Minibinder mutations against a Streptomyces subtilisin inhibitor domain-containing protein

The binder covered a surface of strands and loops on its target, a subtilisin inhibitor domain-containing protein from Streptomyces. Small hydrophobic side chains lay among charged ones on the strands, and the loops offered tryptophan, leucine and arginine.

Target sequence: MPYSRFRVILLFFFMVTLSVNPKQVWAESSSLYPPSDLVFTLALGEGADLNVPVMRAATLTCLPKITGSHPFAENACRLLEKAEGSFVDLIGEKRDCTKEYIPVTVTADGVWQGRRVKYEESFGNRCVLLRERGLVFDF

Starting minibinder, 66 residues: NPDDYYFRKARTKADPGISWQENAEKLAAKINADEGTKYQVVAVWPKDDDGKTLNVLLSYDKKDDQ

Backbone model:
């Protein structure tokens, strides 16, 4: 058992709900997963496997405070709140995009309001990505 | 500024006796020793719900590549 298993159990009487609820934002230790904490990647290509270089990345924490390396962190958190954490429901922006095929794949991983996030989607080019999903993926 | 970094995603088996951050830092140290790089841990999260494999996002300052 990791270094704190018995201490978590011994806190049962005092903090039972914290130790028994595994969905509660993935334990606080050095994991860096507060209630809404996400990591984003952008890769060139049609997939996000380990052999495809990550071209851009950002971190985003929305709760308890907005922080992270995302250049538009406050707006990104606001858009995710409006979409209730559903990446496919993000509203993008109007753009005139070419049909040039320079595929990009984006990922989002982490926790949103206590629920695990594991999202991946590919687009024909970055313009289309931003048109369909918007500012959340503009890092 | 993300333009100043190389990014890399890697995976490691989780040693349950230490934290996820410690697991990620050990992975980064091994890569750095093997490749002569200076990757730093950006984020660590489980690959699947069982937590047996961890994803690690690493960054390496482009200035250190010179």
């Amino acid at each position: 058992m990791p270094y704190s298993r018995f201490r978590v159990i011994l806190l049962f009487f005092f903090m039972v709900t914290l130790s028994v609820n595994p969905k509660q934002v993935w334990a606080e230790s050095s994991s860096l997963y507060p209630p809404s904490d996400l990591v984003f990647t952008l890769a060139l290509g049609e997939g996000a496997d380990l052999n495809v270089p990550v071209m851009r990345a950002a971190t985003l924490t929305c709760l308890p405070k907005i922080t992270g390396s995302h250049p538009f962190a406050e707006n990104a958190c606001r858009l995710l709140e409006k979409a209730e954490g559903s990446f496919v429901d993000l509203i993008g922006e109007k753009r005139d995009c070419t049909k040039e095929y320079i595929p990009v794949t984006v990922t989002a991983d982490g926790v949103w309001q206590g629920r695990r996030v594991k999202y991946e989607e590919s687009f024909g080019n970055r313009c289309v990505l931003l048109r369909e999903r918007g500012l959340v993926f503009d890092f | 500024n993300p333009d100043d970094y190389y990014f890399r995603k890697a995976r490691t088996k989780a040693d349950p006796g230490i934290s996820w951050q410690e697991n990620a830092e050990k992975l980064a140290a091994k890569i750095n020793a093997d490749e002569g790089t200076k990757y730093q841990v950006v984020a660590v999260w489980p690959k699947d719900d069982d937590g047996k494999t961890l994803n690690v996002l690493l960054s390496y300052d482009k200035k250190d590549d010179q």

At the start, binder strands 1, 2 and 3 faced the target, with help from helix 1 and acidic loop residues. Each mutant was made from the incumbent, the best design so far, and compared with it. All structures and outcomes here were computed, so each ranking reflected a prediction and not a measurement.

Mutant 1. F7M, I18V and P46R together ranked far below the starting design. Binder F7, on strand 1, had rested against target V54, R56 and A57, while binder P46, on strand 2, had met target W26 and made a backbone hydrogen bond to R116. Binder loop residue I18 had no lasting contact. The mutant could not be placed reliably on the target, and the loss could not be assigned to one mutation.

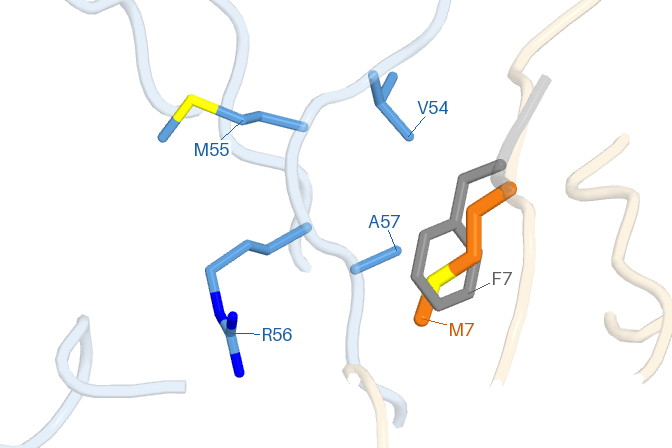
Binder F7M beside target V54, M55, R56 and A57, with the old side chain in gray, the new one in orange and target residues in blue. Throughout, dashed lines are the polar contacts of just the one model drawn; a bond that most other predictions lack is treated as absent in the text.

Mutant 2. Q21E scored about level with the incumbent and was not kept. The glutamine, on binder helix 1, had no regular partner, and the glutamate only grazed target W26 in a shifted pose. The position was probably too peripheral for the added charge to matter.

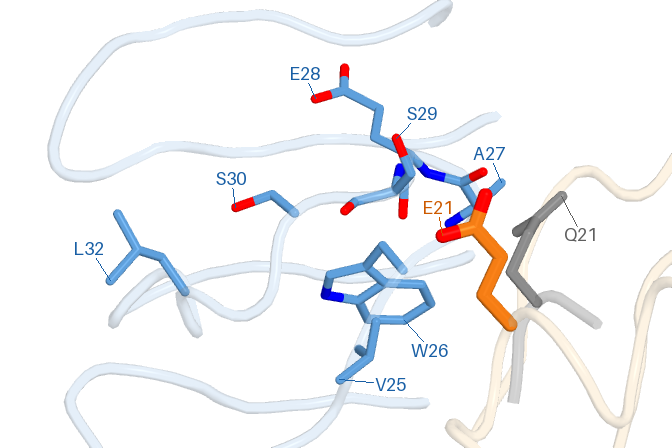
Binder Q21E near target W26 and its neighbours V25, A27 and E28.

Mutant 3. V44A left the ranking essentially unchanged, and the incumbent stayed. Although it sat on binder strand 2, the valine had not steadily engaged the target, and alanine merely brushed target W26. The interface apparently had little use for the branched side chain.

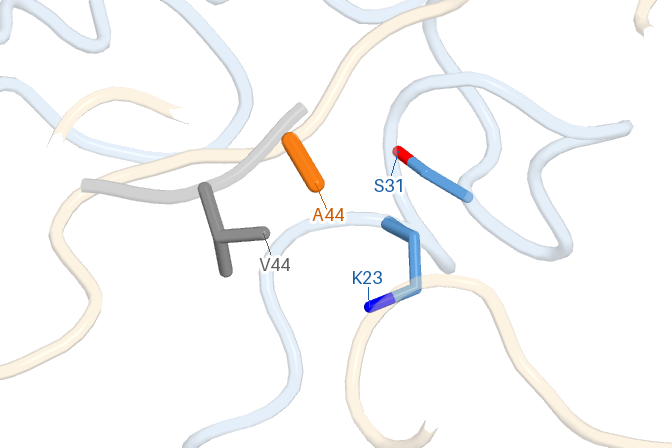
Binder V44A with target K23 and S31.

Mutant 4. Combining A10D, Q21E and P46H was predicted to weaken binding greatly. Binder A10, on strand 1, had only skimmed target L50, whereas binder P46 had lain against target W26. No dependable pose emerged. Since Q21E alone had been neutral, suspicion fell on the lost proline or the new charge near a hydrophobic leucine.

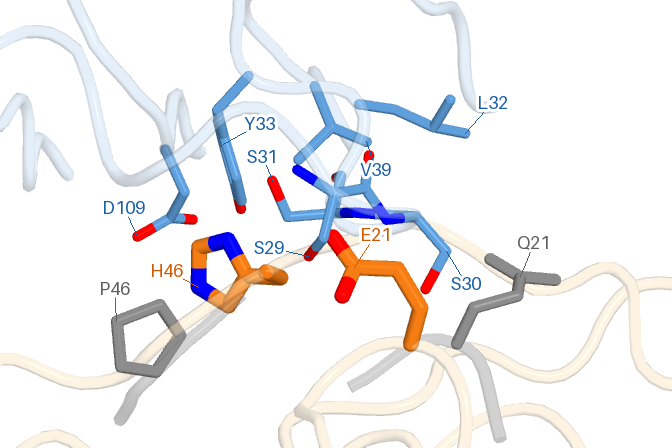
Binder P46H and Q21E, overlaid on the earlier pose, with target residues including L32, Y33, V39 and D109.

Mutant 5. With D3K, R11V and D49Q, the design ranked lower. Binder loop residues D3 and D49 had formed salt bridges with target R56 and R116, respectively. Lysine now put a positive charge beside R56, and glutamine hardly reached R116. On strand 1, binder V11 still met target L50, but the pose moved and binder A43 left target V39. Lost charge pairing was a plausible cause, though not an isolated one.

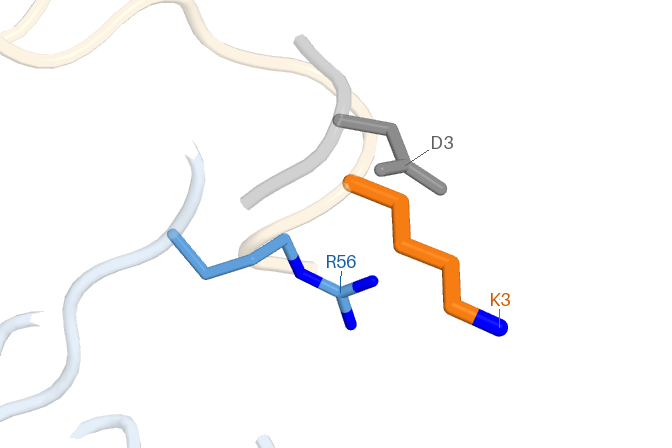
Binder D3K next to target R56.

Mutant 6. S19N, Q21H and L57R scored far below the incumbent. Of these binder positions, only L57, on strand 3, had held a steady contact, against target A57; loop residue S19 and helix residue Q21 had none. The mutant's placement was uncertain. A long, charged arginine may have suited that small nonpolar patch poorly, but the other mutations could have contributed.

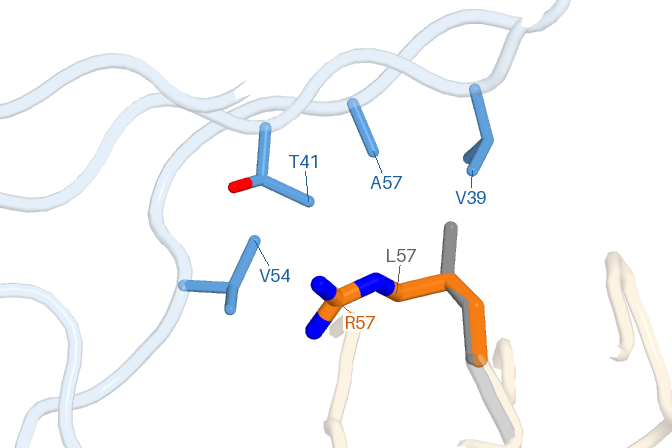
Binder L57R, overlaid on the earlier pose, with target V39, T41, V54 and A57.

Mutant 7. R11W was predicted to bind worse. Tryptophan leaned on target L50 as arginine had, but the binder shifted and its K9 lost contact with that leucine. An arginine stem already supplies nonpolar surface, so the rigid ring may have added little while disturbing the fit of strand 1.

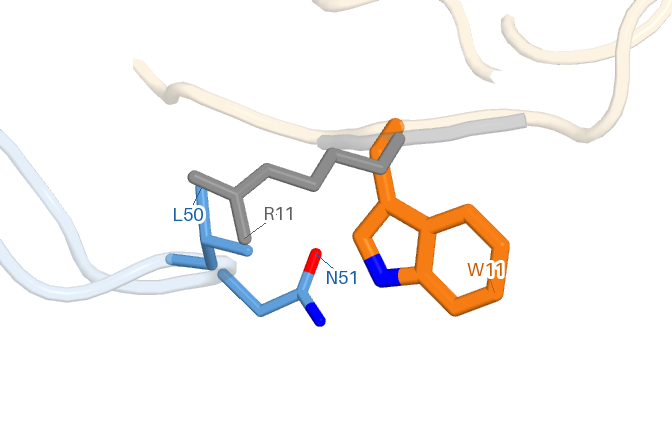
Binder R11W beside target L50 and N51.

Mutant 8. P46I ranked far worse. The proline had combined packing against target W26 with a backbone hydrogen bond to target R116, and with isoleucine no trustworthy pose was found. This single mutation showed that hydrophobicity was not enough here. Proline's compact ring and restricted backbone probably shaped this end of binder strand 2 for the target.

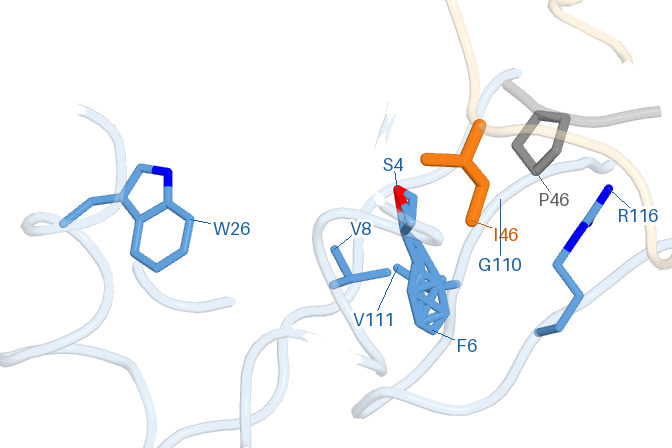
Binder P46I among target residues including W26, G110, V111 and R116.

Mutant 9. P2N ranked higher and became the incumbent. In the binder's N-terminal loop, proline had rested on target R56. Asparagine kept that contact and added a hydrogen bond to the backbone of target A57. The pose also adjusted, bringing binder P46 against target R116. Unlike proline, asparagine can donate hydrogen bonds, which may have helped it engage the target strand.

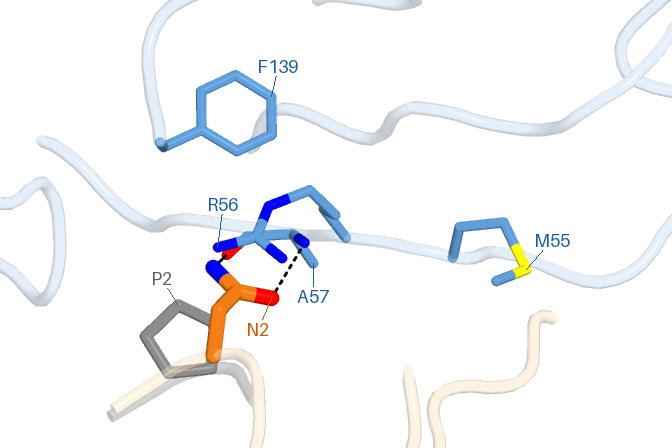
Binder P2N with target M55, R56, A57 and F139.

Mutant 10. Q40E, made on the N2 design, ranked about the same and was dropped. Neither side chain at this strand 2 position held on to the target. Binder P46 lost its packing against target R116 at no evident cost, suggesting that this contact had not been the main benefit of P2N.

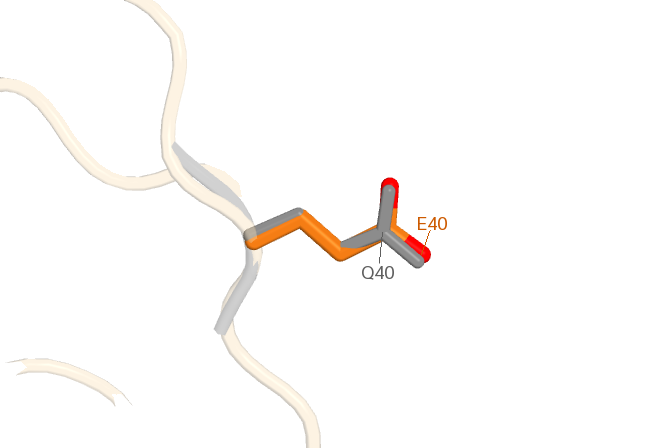
Binder Q40E, with no target residue near enough to be drawn.

Mutant 11. A33K, N55D and Y60R together scored above the incumbent, and all were carried forward with P2N. Binder position 33 lay on helix 1, and positions 55 and 60 on strand 3. None made a persistent target contact before or after gaining its charge. The pose shifted, but the contacts did not explain the gain, and no single mutation could be credited.

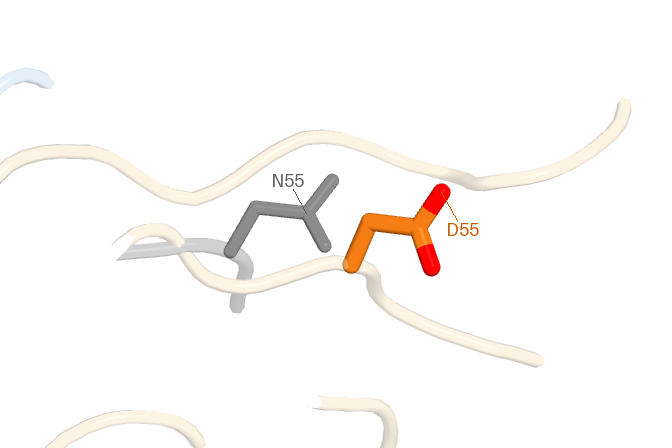
Binder N55D, with no target residue within drawing range.

Mutant 12. N1H, Y5D and D48L ranked below the new incumbent. In that design, binder loop residue D48 made a salt bridge with target K118 and a backbone hydrogen bond to target R116. Leucine only grazed R116, and in the altered pose binder K47 lost its backbone bond to K118. Binder positions 1 (loop) and 5 (strand 1) had no steady contacts either way, so a loosened loop around position 48 seemed the likeliest explanation.

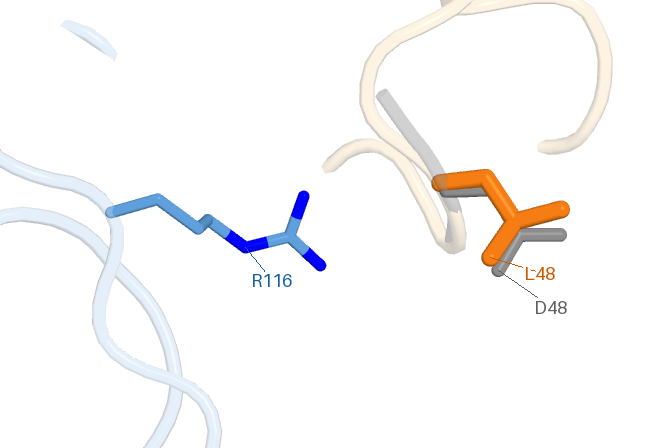
Binder D48L near target R116, with the old binder overlaid on the new pose.

Mutant 13. The combination of R11W, V41T and D48Q was predicted to weaken binding. In a shifted pose, binder W11 retained contact with target L50, and binder position 41, on strand 2, still had no stable partner. Binder Q48, polar but uncharged, lost the salt bridge to target K118 and scarcely met R116. That loss may have mattered, but R11W had already ranked lower on its own.

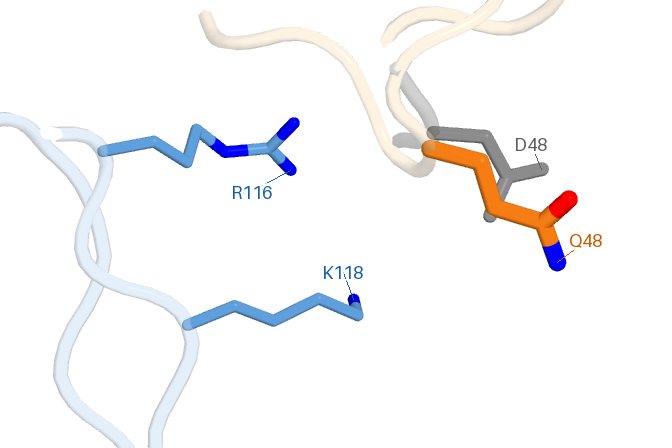
Binder D48Q with target R116 and K118.

Mutant 14. K9F scored far lower. In this incumbent, the strand 1 lysine lay against target V54. Phenylalanine reached target T41 as well, but the binder moved: its K47 lost a backbone hydrogen bond to target R116, and its L57 came away from target A57. The ring seemed to gain local packing at the expense of the wider fit.

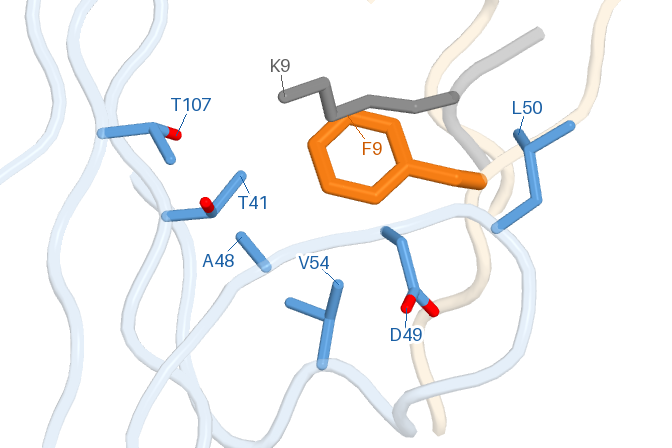
Binder K9F among target residues including T41, L50 and V54.

Mutant 15. Q40N made no appreciable difference to the ranking and was not retained. The pose moved, but the shorter amide found no regular target partner either. Together with Q40E, this suggested that binder position 40 tolerated modest polar changes.

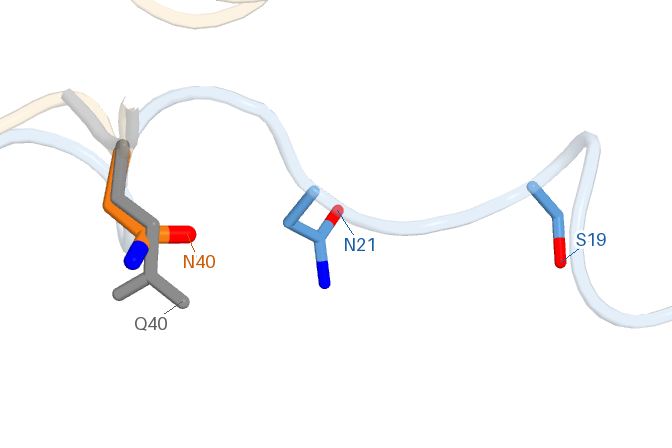
Binder Q40N with target S19 and N21.

Mutant 16. N2A, P46A and S59I were together predicted to bind much worse. Binder A2 lost the hydrogen bond to target A57 and only brushed R56. Binder A46 kept the backbone bond to target R116 but no longer rested on W26, while binder position 59, on strand 3, remained without steady contact. As the pose changed, binder K9 left target V54 and binder D48 lost its backbone bond to target R116. Either alanine could have contributed by removing a useful contact.

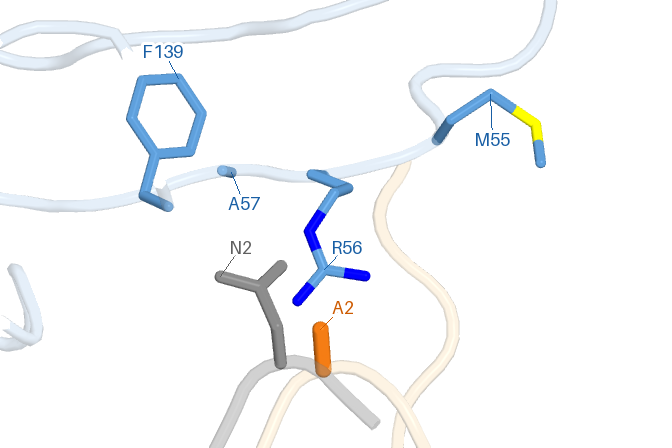
Binder N2A beside target M55, R56, A57 and F139.

Mutant 17. With R11L, W45K and P46D, the ranking fell sharply. Binder W45, on strand 2, had spanned target W26, V39 and D109 and hydrogen-bonded to D109; binder P46 had also met W26, and binder R11 had met target L50. No reliable complex was predicted. Replacing adjacent rings with charged side chains probably dismantled this patch, although losing P46 might have sufficed, given P46I.

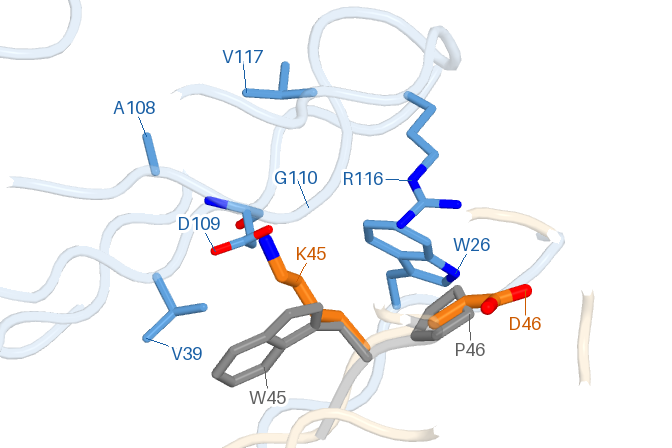
Binder W45K and P46D, overlaid on the earlier pose, with target residues including W26, V39, D109 and R116.

Mutant 18. N2D, V42N and D48W ranked far below the incumbent. Binder D2 preserved the asparagine's contacts and added a salt bridge with target R56, and binder position 42, on strand 2, still just skimmed target T59. Binder W48, however, made only glancing contact with target R116 and K118. The shifted pose put binder K47 near the like charge of K118, parted binder K9 from target V54 and broke the hydrogen bond between binder W45 and target D109. These losses apparently outweighed any benefit of N2D, which was not tested alone.

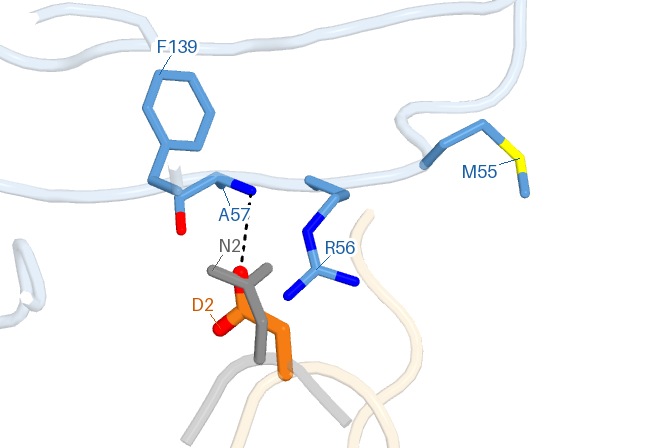
Binder N2D with target M55, R56, A57 and F139.

The best design overall was mutant 11, carrying P2N, A33K, N55D and Y60R. It ranked far above the start, and its interface was predicted with confidence.

Final sequence: NNDDYYFRKARTKADPGISWQENAEKLAAKINKDEGTKYQVVAVWPKDDDGKTLDVLLSRDKKDDQ

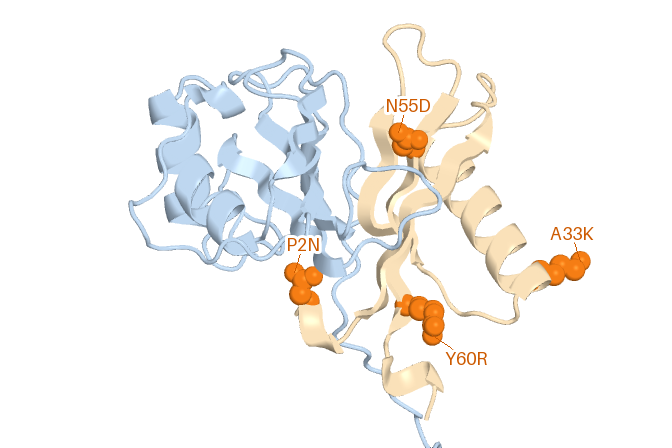
The whole final complex, with the target in pale blue, the binder in pale orange and side chains that differ from the start as orange spheres.

The predictions favored a binder with a largely hydrophobic centre. Binder F7 covered target V54, R56 and A57, binder L57 met target A57, and binder A43 met target V39. Binder W20, W45 and P46 gathered around target W26, with W45 also reaching target V39 and D109. The case for proline at 46 was strongest, since every mutant lacking it ranked far worse, including a single substitution. Binder F7, W45 and L57 were changed only in combinations, and W20 and A43 were never varied.

Around that centre, the predictions favored polar loops matched to the target's backbone and basic residues. Asparagine at binder position 2 bonded to the backbone of target A57, and aspartates at binder positions 3, 48 and 49 paired with target R56, K118 and R116, respectively, alongside backbone bonds from binder K47. Support for the aspartates came only from combined mutations, as did that for binder K33, D55 and R60. The changes to avoid, by these predictions, were replacing binder P46, stripping the acidic loop charges, putting charges into the hydrophobic centre, and exchanging the flexible binder K9 or R11 for a bulky aromatic ring.